Mutations in a nanobody directed at a Ruminococcus YabP-family protein

The target is a YabP-family protein from Ruminococcus, possibly a single domain of it. Its binding site consists mainly of β-strands and adjoining loops. The binder is a nanobody (VHH), numbered sequentially along its chain rather than by an antibody convention. All structures and binding outcomes are computed, and none has been measured.

Target sequence: MDFCSLSTTLHIVENRDVLVENCRRILELNDVLVRLRTGRLSIQIWGQGLTVTDLNAGGVRVSGEIRNVELTPVGA

Starting binder: QVQLVESGGGLVQVGGSLRLSCVVSGSYSSNADIGWYRQAPGKRREMVADIFEDDEPIYAGSVKGRFTISRDNAKKTSYLQMNNVKPEDTGVYYCRLFDSTGYWGQGTQVTVSS

In silico complex, binder last:
């Protein structure tokens, strides 16, 4: 059983929060960009004043002024 | 079951240094990030630093250049070296294993005094 292969679920709350469940890695973090990796996706969250806080088991919350969320397949 | 135990917290003067440790015991996936978070009163636990295997560590902007995270897989231990500490670094510091179960330690208090 490999919980790390579960599908990525994102919840976007207005322009303020992106909740990422089953996040595997944090690849980059600064106040304008957060890059995350899941099993099959690289997720880029662009904005202003970005911070990362905890979400429940296996997840993270990205908060700030969210402007763009990009999903890129890994290994494309 | 995984357990995480933080240690090394305490009182430190502004500009000083402190080294935190997080020891992991029990079943342990080596393919998970270990992260350090801190919680000030009235705030969510905020990510401070994160390390995966031999990859370049990731830091929150507020600690970049001052804190260093490291990991010794043989000892199942992560370290957070805090240098040039500031009053805003005060809080409870937690380590987190990015496993599907989301394990946390009990936390260790860091208090920066002037």
């Amino acid at each position: 059983m490999d919980f790390c292969s579960l599908s990525t679920t994102l919840h976007i709350v207005e322009n303020r929060d992106v909740l990422v469940e089953n996040c595997r890695r944090i690849l980059e973090l600064n106040d304008v960009l957060v890059r995350l990796r899941t099993g099959r996706l690289s997720i880029q969250i662009w904005g202003q004043g970005l911070t990362v806080t905890d979400l429940n088991a296996g997840g993270v919350r990205v908060s700030g002024e969210i402007r763009n969320v990009e999903l890129t397949p890994v290994g494309a | 079951q995984v357990q995480l135990v933080e240690s090394g917290g305490g009182l430190v003067q502004v500009g000083g240094s402190l080294r935190l440790s997080c020891v992991v015991s029990g079943s342990y996936s080596s393919n998970a990030d270990i992260g350090w978070y801190r919680q000030a009163p009235g705030k969510r636990r905020e990510m401070v630093a994160d390390i995966f295997e031999d990859d370049e560590p990731i830091y929150a902007g507020s600690v970049k250049g001052r804190f260093t995270i490291s990991r010794d897989n043989a000892k199942k231990t992560s370290y957070l070296q805090m240098n040039n500490v500031k009053p805003e670094d005060t809080g409870v510091y937690y380590c987190r294993l990015f496993d599907s179960t989301g394990y946390w330690g009990q936390g260790t208090q860091v208090t920066v005094s002037s």

Initially, the binder's framework residues Tyr37, Arg44, Arg45, Met47 and Trp104 cover the target's Val52–Asp54 strand and nearby residues. CDR1 and CDR2 face the target's Arg25–Leu29, while CDR3 reaches its Cys23, Ile26 and Asn56–Val60 region. Mutations are named by binder position, and a variant is carried forward only if it improves on the running best.

In step 1, the binder with N31S+D55F+F98V is predicted to underperform the starting design. No reliable complex emerges. Binder Asn31 had no stable contact, but Asp55 formed a salt bridge with target Arg25, and Phe98 lay against target Cys23, Ile26 and Val60. Losing the charge or the ring could each be responsible.

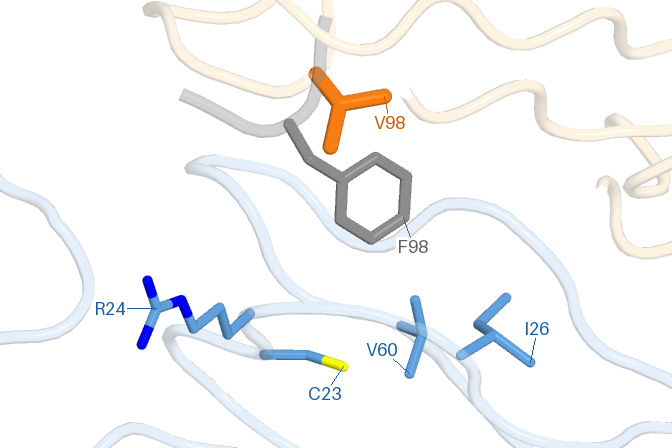
F98V near target Cys23, Arg24, Ile26 and Val60, with the old side chain gray, the new one orange and target residues blue. The close-ups each come from a single predicted structure, whose polar contacts are dashed; only those that persist from model to model count as bonds in the text.

In step 2, the F52L+Y59L+S100E variant is a worse predicted binder than the running best. Its placement is also uncertain. Binder Phe52 had rested against target Arg25, whereas Tyr59 and Ser100 only grazed the target, so the ring at 52 is a plausible but unproven cause.

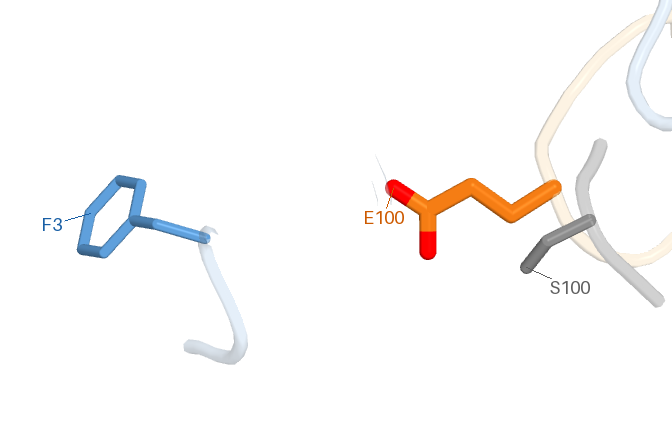
S100E near target Phe3.

Step 3 sets I58V against the running best, and the prediction is roughly a tie. The shorter CDR2 side chain keeps target Ile26 and Glu28 but gives up Leu27 and Leu29, at no evident cost here. Isoleucine stays.

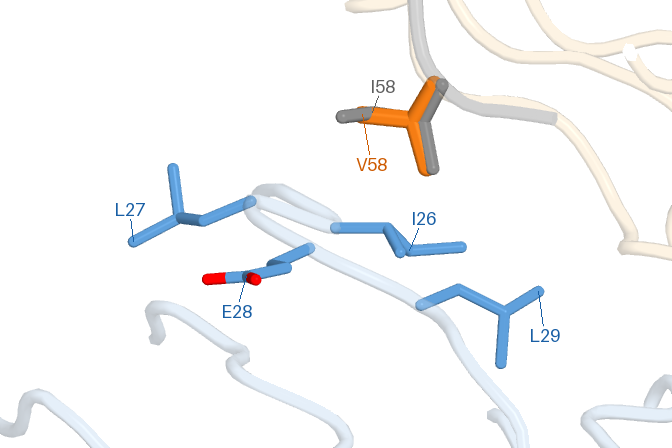
I58V beside target Ile26, Leu27, Glu28 and Leu29.

In step 4, F52K+S100P makes the binder stickier toward the target in the model and becomes the running best. Binder Lys52 replaces the ring's contact with target Arg25 by a hydrogen bond to the target Ile26 backbone, despite bringing like charges together. Pro100 makes no stable contact, though proline may stiffen CDR3. Binder Asp55 loses its salt bridge and Ile58 its contact with target Leu27. The new bond or a stiffer loop may outweigh these losses.

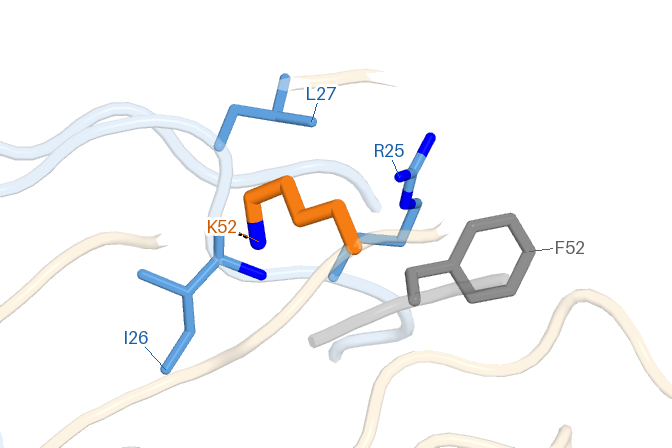
F52K beside target Arg25, Ile26 and Leu27.

Step 5 changes the binder by D54E+Y59F+F98Y, and enhanced binding is predicted. All three are carried forward. Binder Glu54 lacks the salt bridge to target Arg25 that Asp54 makes in the running best, and Phe59 still only brushes target Leu29. Tyr98 keeps target Arg24 and Ile26 but leaves Cys23 and Val60. Binder Tyr37 gains contact with target Thr53, while Arg96 loses a hydrogen bond to the Asn56 backbone. These contacts do not explain the gain.

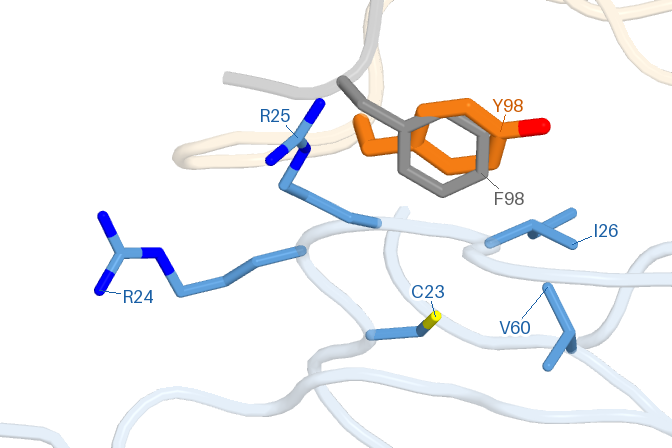
F98Y among target Cys23, Arg24, Arg25, Ile26 and Val60.

With D50A+F59L in step 6, the complex is expected to form less readily. Neither position makes more than a marginal contact before or after, yet the binder shifts. Its Asp33 loses a salt bridge to target Arg25, and its Arg44 leaves target Thr53 and Arg61. New contacts, including binder Met47 with target Leu55, apparently do not compensate. The mutated positions may support the interface indirectly.

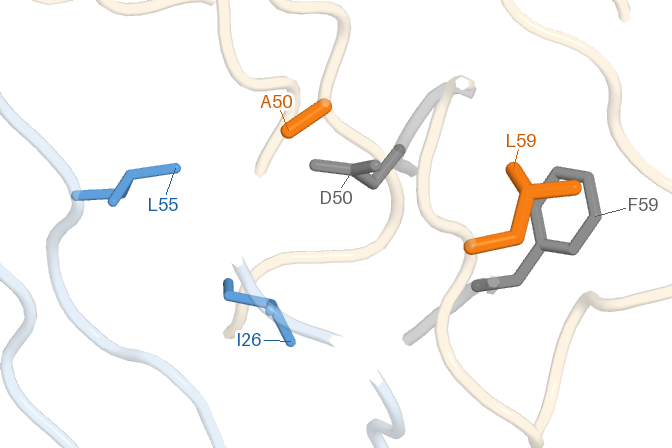
F59L and D50A, with target Ile26 and Leu55.

In step 7, the binder with Y98S+G102N is predicted to fall far below the running best. The model finds no dependable arrangement. Serine removes the ring that met target Arg24 and Ile26, and asparagine adds bulk where glycine skimmed target Ala57 and Gly58. Either could disrupt CDR3.

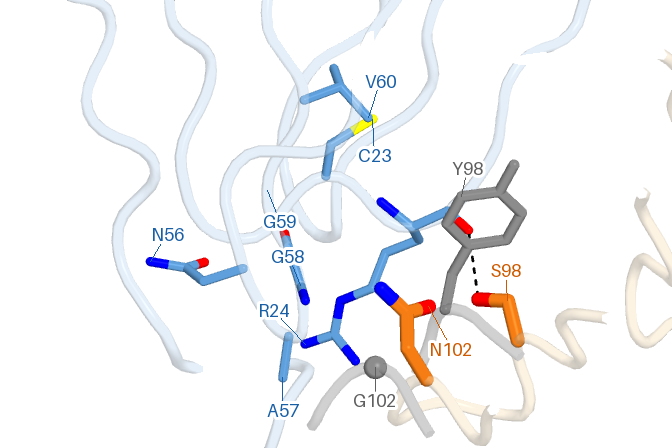
Y98S and G102N near target Cys23, Arg24 and Asn56–Val60.

In step 8, the K52Y+D55G variant is a better predicted binder and becomes the running best. Binder Tyr52 keeps the hydrogen bond to the target Ile26 backbone and lays a ring against Arg25, where lysine placed a like charge. This combination probably suits the site, although its effect is not separated from that of Gly55. Glycine gives up the salt bridge to Arg25 that Asp55 had regained, and binder Tyr98 loses contact with target Ile26.

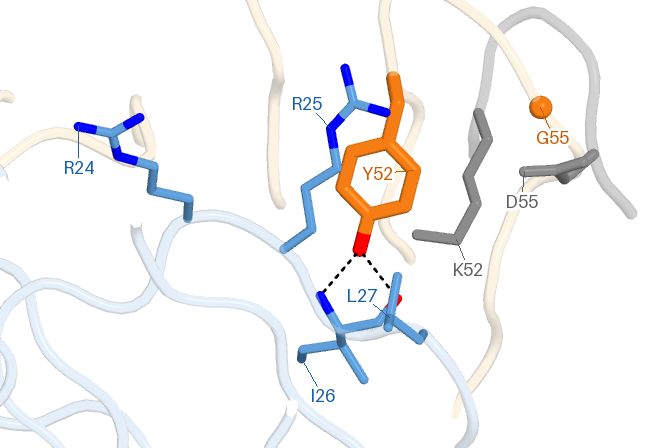
K52Y and D55G beside target Arg24, Arg25, Ile26 and Leu27.

Step 9 compares T101N with the running best, and the predicted advantage goes to the variant, which is carried forward. Binder Thr101 had no stable contact, and Asn101 only brushes target Ala57. So little contact hardly explains the gain, which may reflect the shape of CDR3.

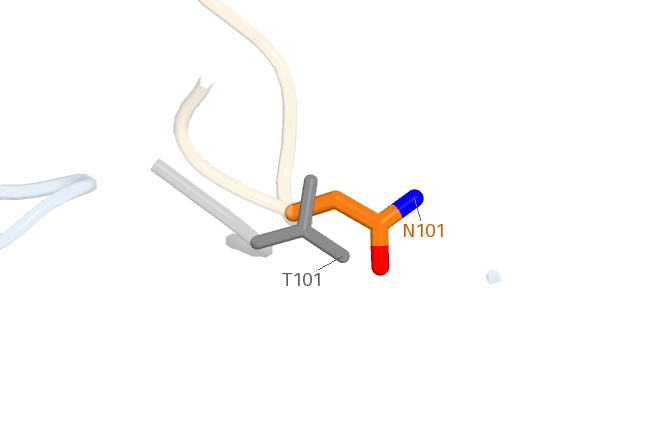
T101N, with no target residue close enough to be drawn.

In step 10, I58V leaves the binder far less sticky toward the target in the model. Binder Ile58 spans target Ile26, Leu27 and Leu29, whereas valine reaches only Ile26. The same mutation was neutral in step 3, where valine also held Glu28, so the value of the extra methyl group appears to depend on the surrounding design.

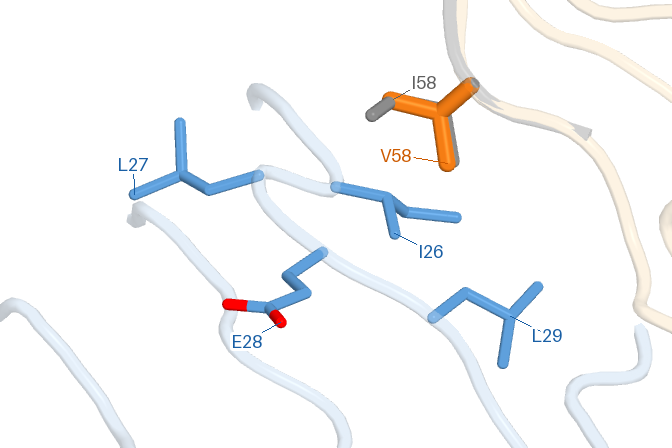
I58V alongside target Ile26, Leu27, Glu28 and Leu29.

Step 11 changes the binder by Y98L, and a large impairment is predicted. Tyrosine lay against target Arg24, while leucine merely grazes Arg24 and Phe3. Binder Asp33 also loses its salt bridge to target Arg25, and Arg45 and Arg96 lose backbone hydrogen bonds with target Asp54 and Ala57. This single mutation suggests that the ring helps seat the wider interface.

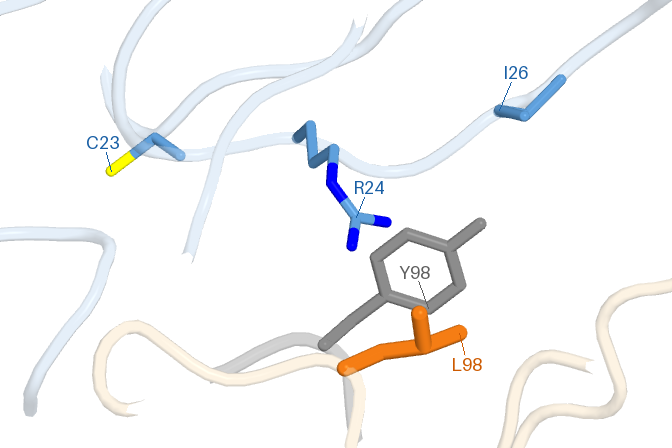
Y98L near target Cys23, Arg24 and Ile26.

With Y52V+Y98Q in step 12, the complex is expected to form far less readily. Binder Val52 trades target Arg25 and the Ile26 hydrogen bond for contact with Leu27, and Gln98 scarcely reaches target Arg24. The binder shifts, its Asp33 losing target Arg25 and its Tyr37 leaving Thr53 and Asp54. A new salt bridge from binder Glu53 to Arg25 does not appear to replace the rings.

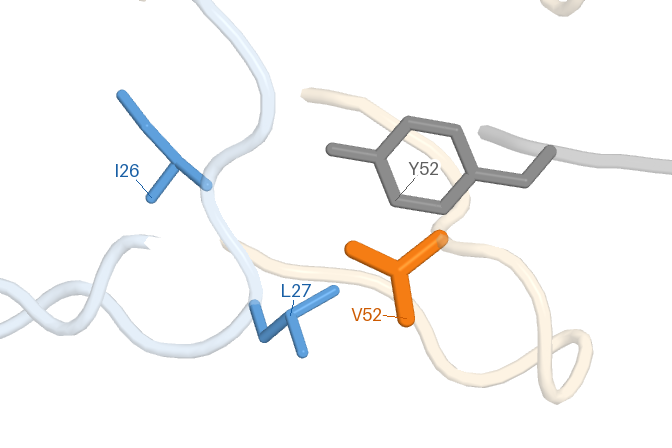
Y52V near target Ile26 and Leu27, with the old binder laid onto the new pose.

In step 13, the binder with Y52W+Y98K is predicted to underperform the running best by a wide margin. Binder Trp52 contacts target Arg25 and Ile26 but lacks the hydrogen bond. Lys98 leaves target Arg24, possibly through charge repulsion, for Leu55–Ala57. The binder shifts and, despite new contacts, loses the Asp33 salt bridge and the backbone pairing of its Arg45 with target Asp54.

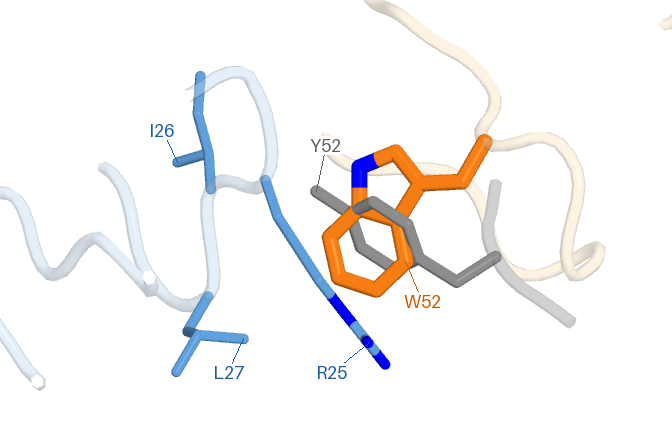
Y52W beside target Arg25, Ile26 and Leu27.

In step 14, the D33Y+P100L variant is a far worse predicted binder than the running best. No reliable complex is obtained. Tyrosine removes the charge that paired with target Arg25. Leucine replaces a proline that by now nestles against target Met1, Asp2, Phe3 and Leu6. Either loss could account for the result.

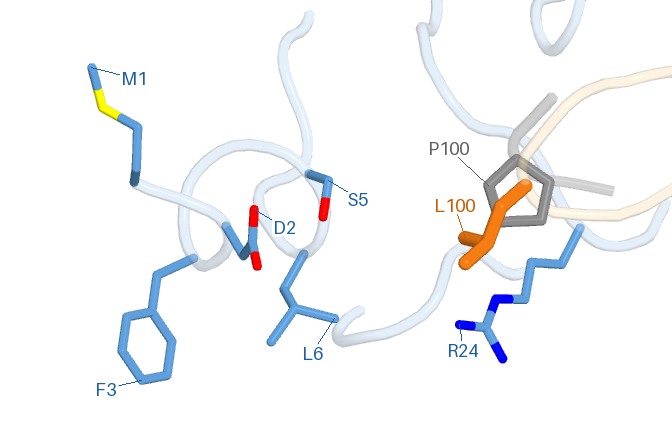
P100L near target Met1, Asp2, Phe3, Ser5, Leu6 and Arg24.

Step 15 compares E54R+I58V with the running best, which holds a large predicted advantage. Binder Glu54 now forms a salt bridge with target Arg25, and arginine replaces it with a glancing contact between like charges. Val58 again reaches only target Ile26, while binder Arg96 and Pro100 lose target Ala57 and Leu6, respectively. Because I58V alone is very costly, the effect of the charge reversal is unresolved.

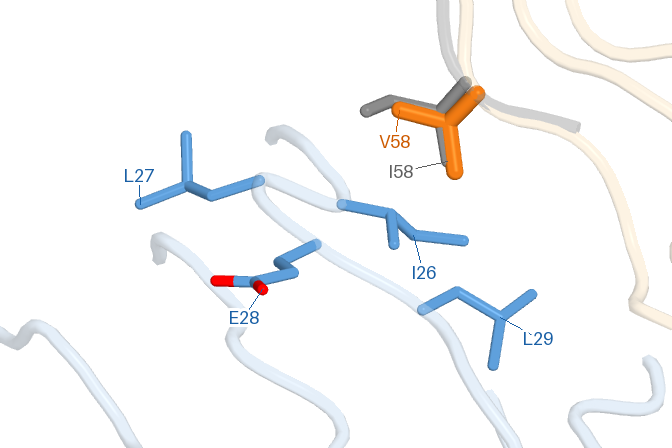
I58V next to target Ile26, Leu27, Glu28 and Leu29.

In step 16, Y52F+P100R+N101D makes the binder far less sticky toward the target in the model. Binder Phe52 keeps target Arg25 but, lacking the hydroxyl, loses the Ile26 hydrogen bond. Arg100 retains only a light touch on Phe3 of the target's N-terminal patch, and Asp101 has no stable contact. Binder Tyr98 gains target Cys23 and Gly58, apparently too little to offset these losses.

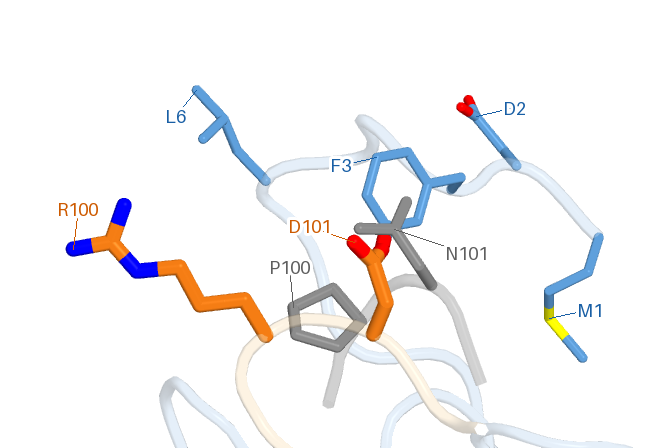
P100R and N101D near target Met1, Asp2, Phe3 and Leu6.

The best design overall is the one from step 9, which differs from the start by F52Y+D54E+D55G+Y59F+F98Y+S100P+T101N. It is predicted to bind far better than the starting design, and its interface is modelled with confidence.

Final binder: QVQLVESGGGLVQVGGSLRLSCVVSGSYSSNADIGWYRQAPGKRREMVADIYEEGEPIFAGSVKGRFTISRDNAKKTSYLQMNNVKPEDTGVYYCRLYDPNGYWGQGTQVTVSS

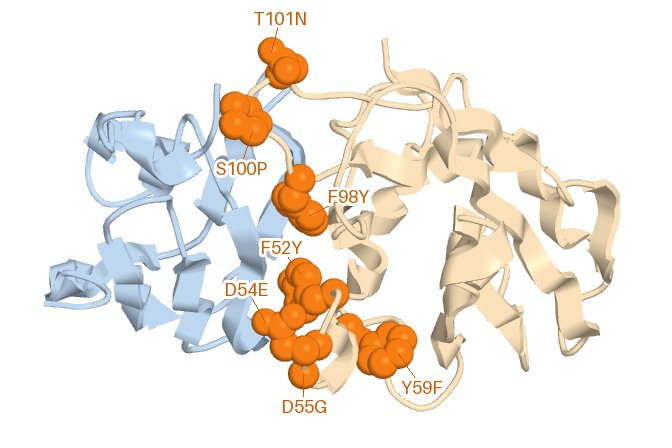
The whole final complex, with the target pale blue, the binder pale orange and side chains that differ from the start as orange spheres.

The predictions favor a binder that surrounds target Arg25 with acidic side chains at 33 and 54 and a tyrosine at 52, which also hydrogen-bonds to the target Ile26 backbone. They favor an aromatic ring at 98 against target Arg24, isoleucine at 58 across target Ile26, Leu27 and Leu29, proline at 100 against the target's N-terminus, and asparagine at 101. The evidence for 58, 98 and 101 includes single mutations, while the rest comes from combinations. Binder Tyr37, Arg44, Arg45, Met47 and Trp104 hold the target's Val52–Asp54 strand, and Arg96 bonds to the Ala57 and Gly59 backbone, though none of these binder residues was varied. The predictions argue against a non-aromatic residue at 98 and against shortening Ile58 in the improved design and, less directly, against replacing Asp33, Tyr52 or Pro100.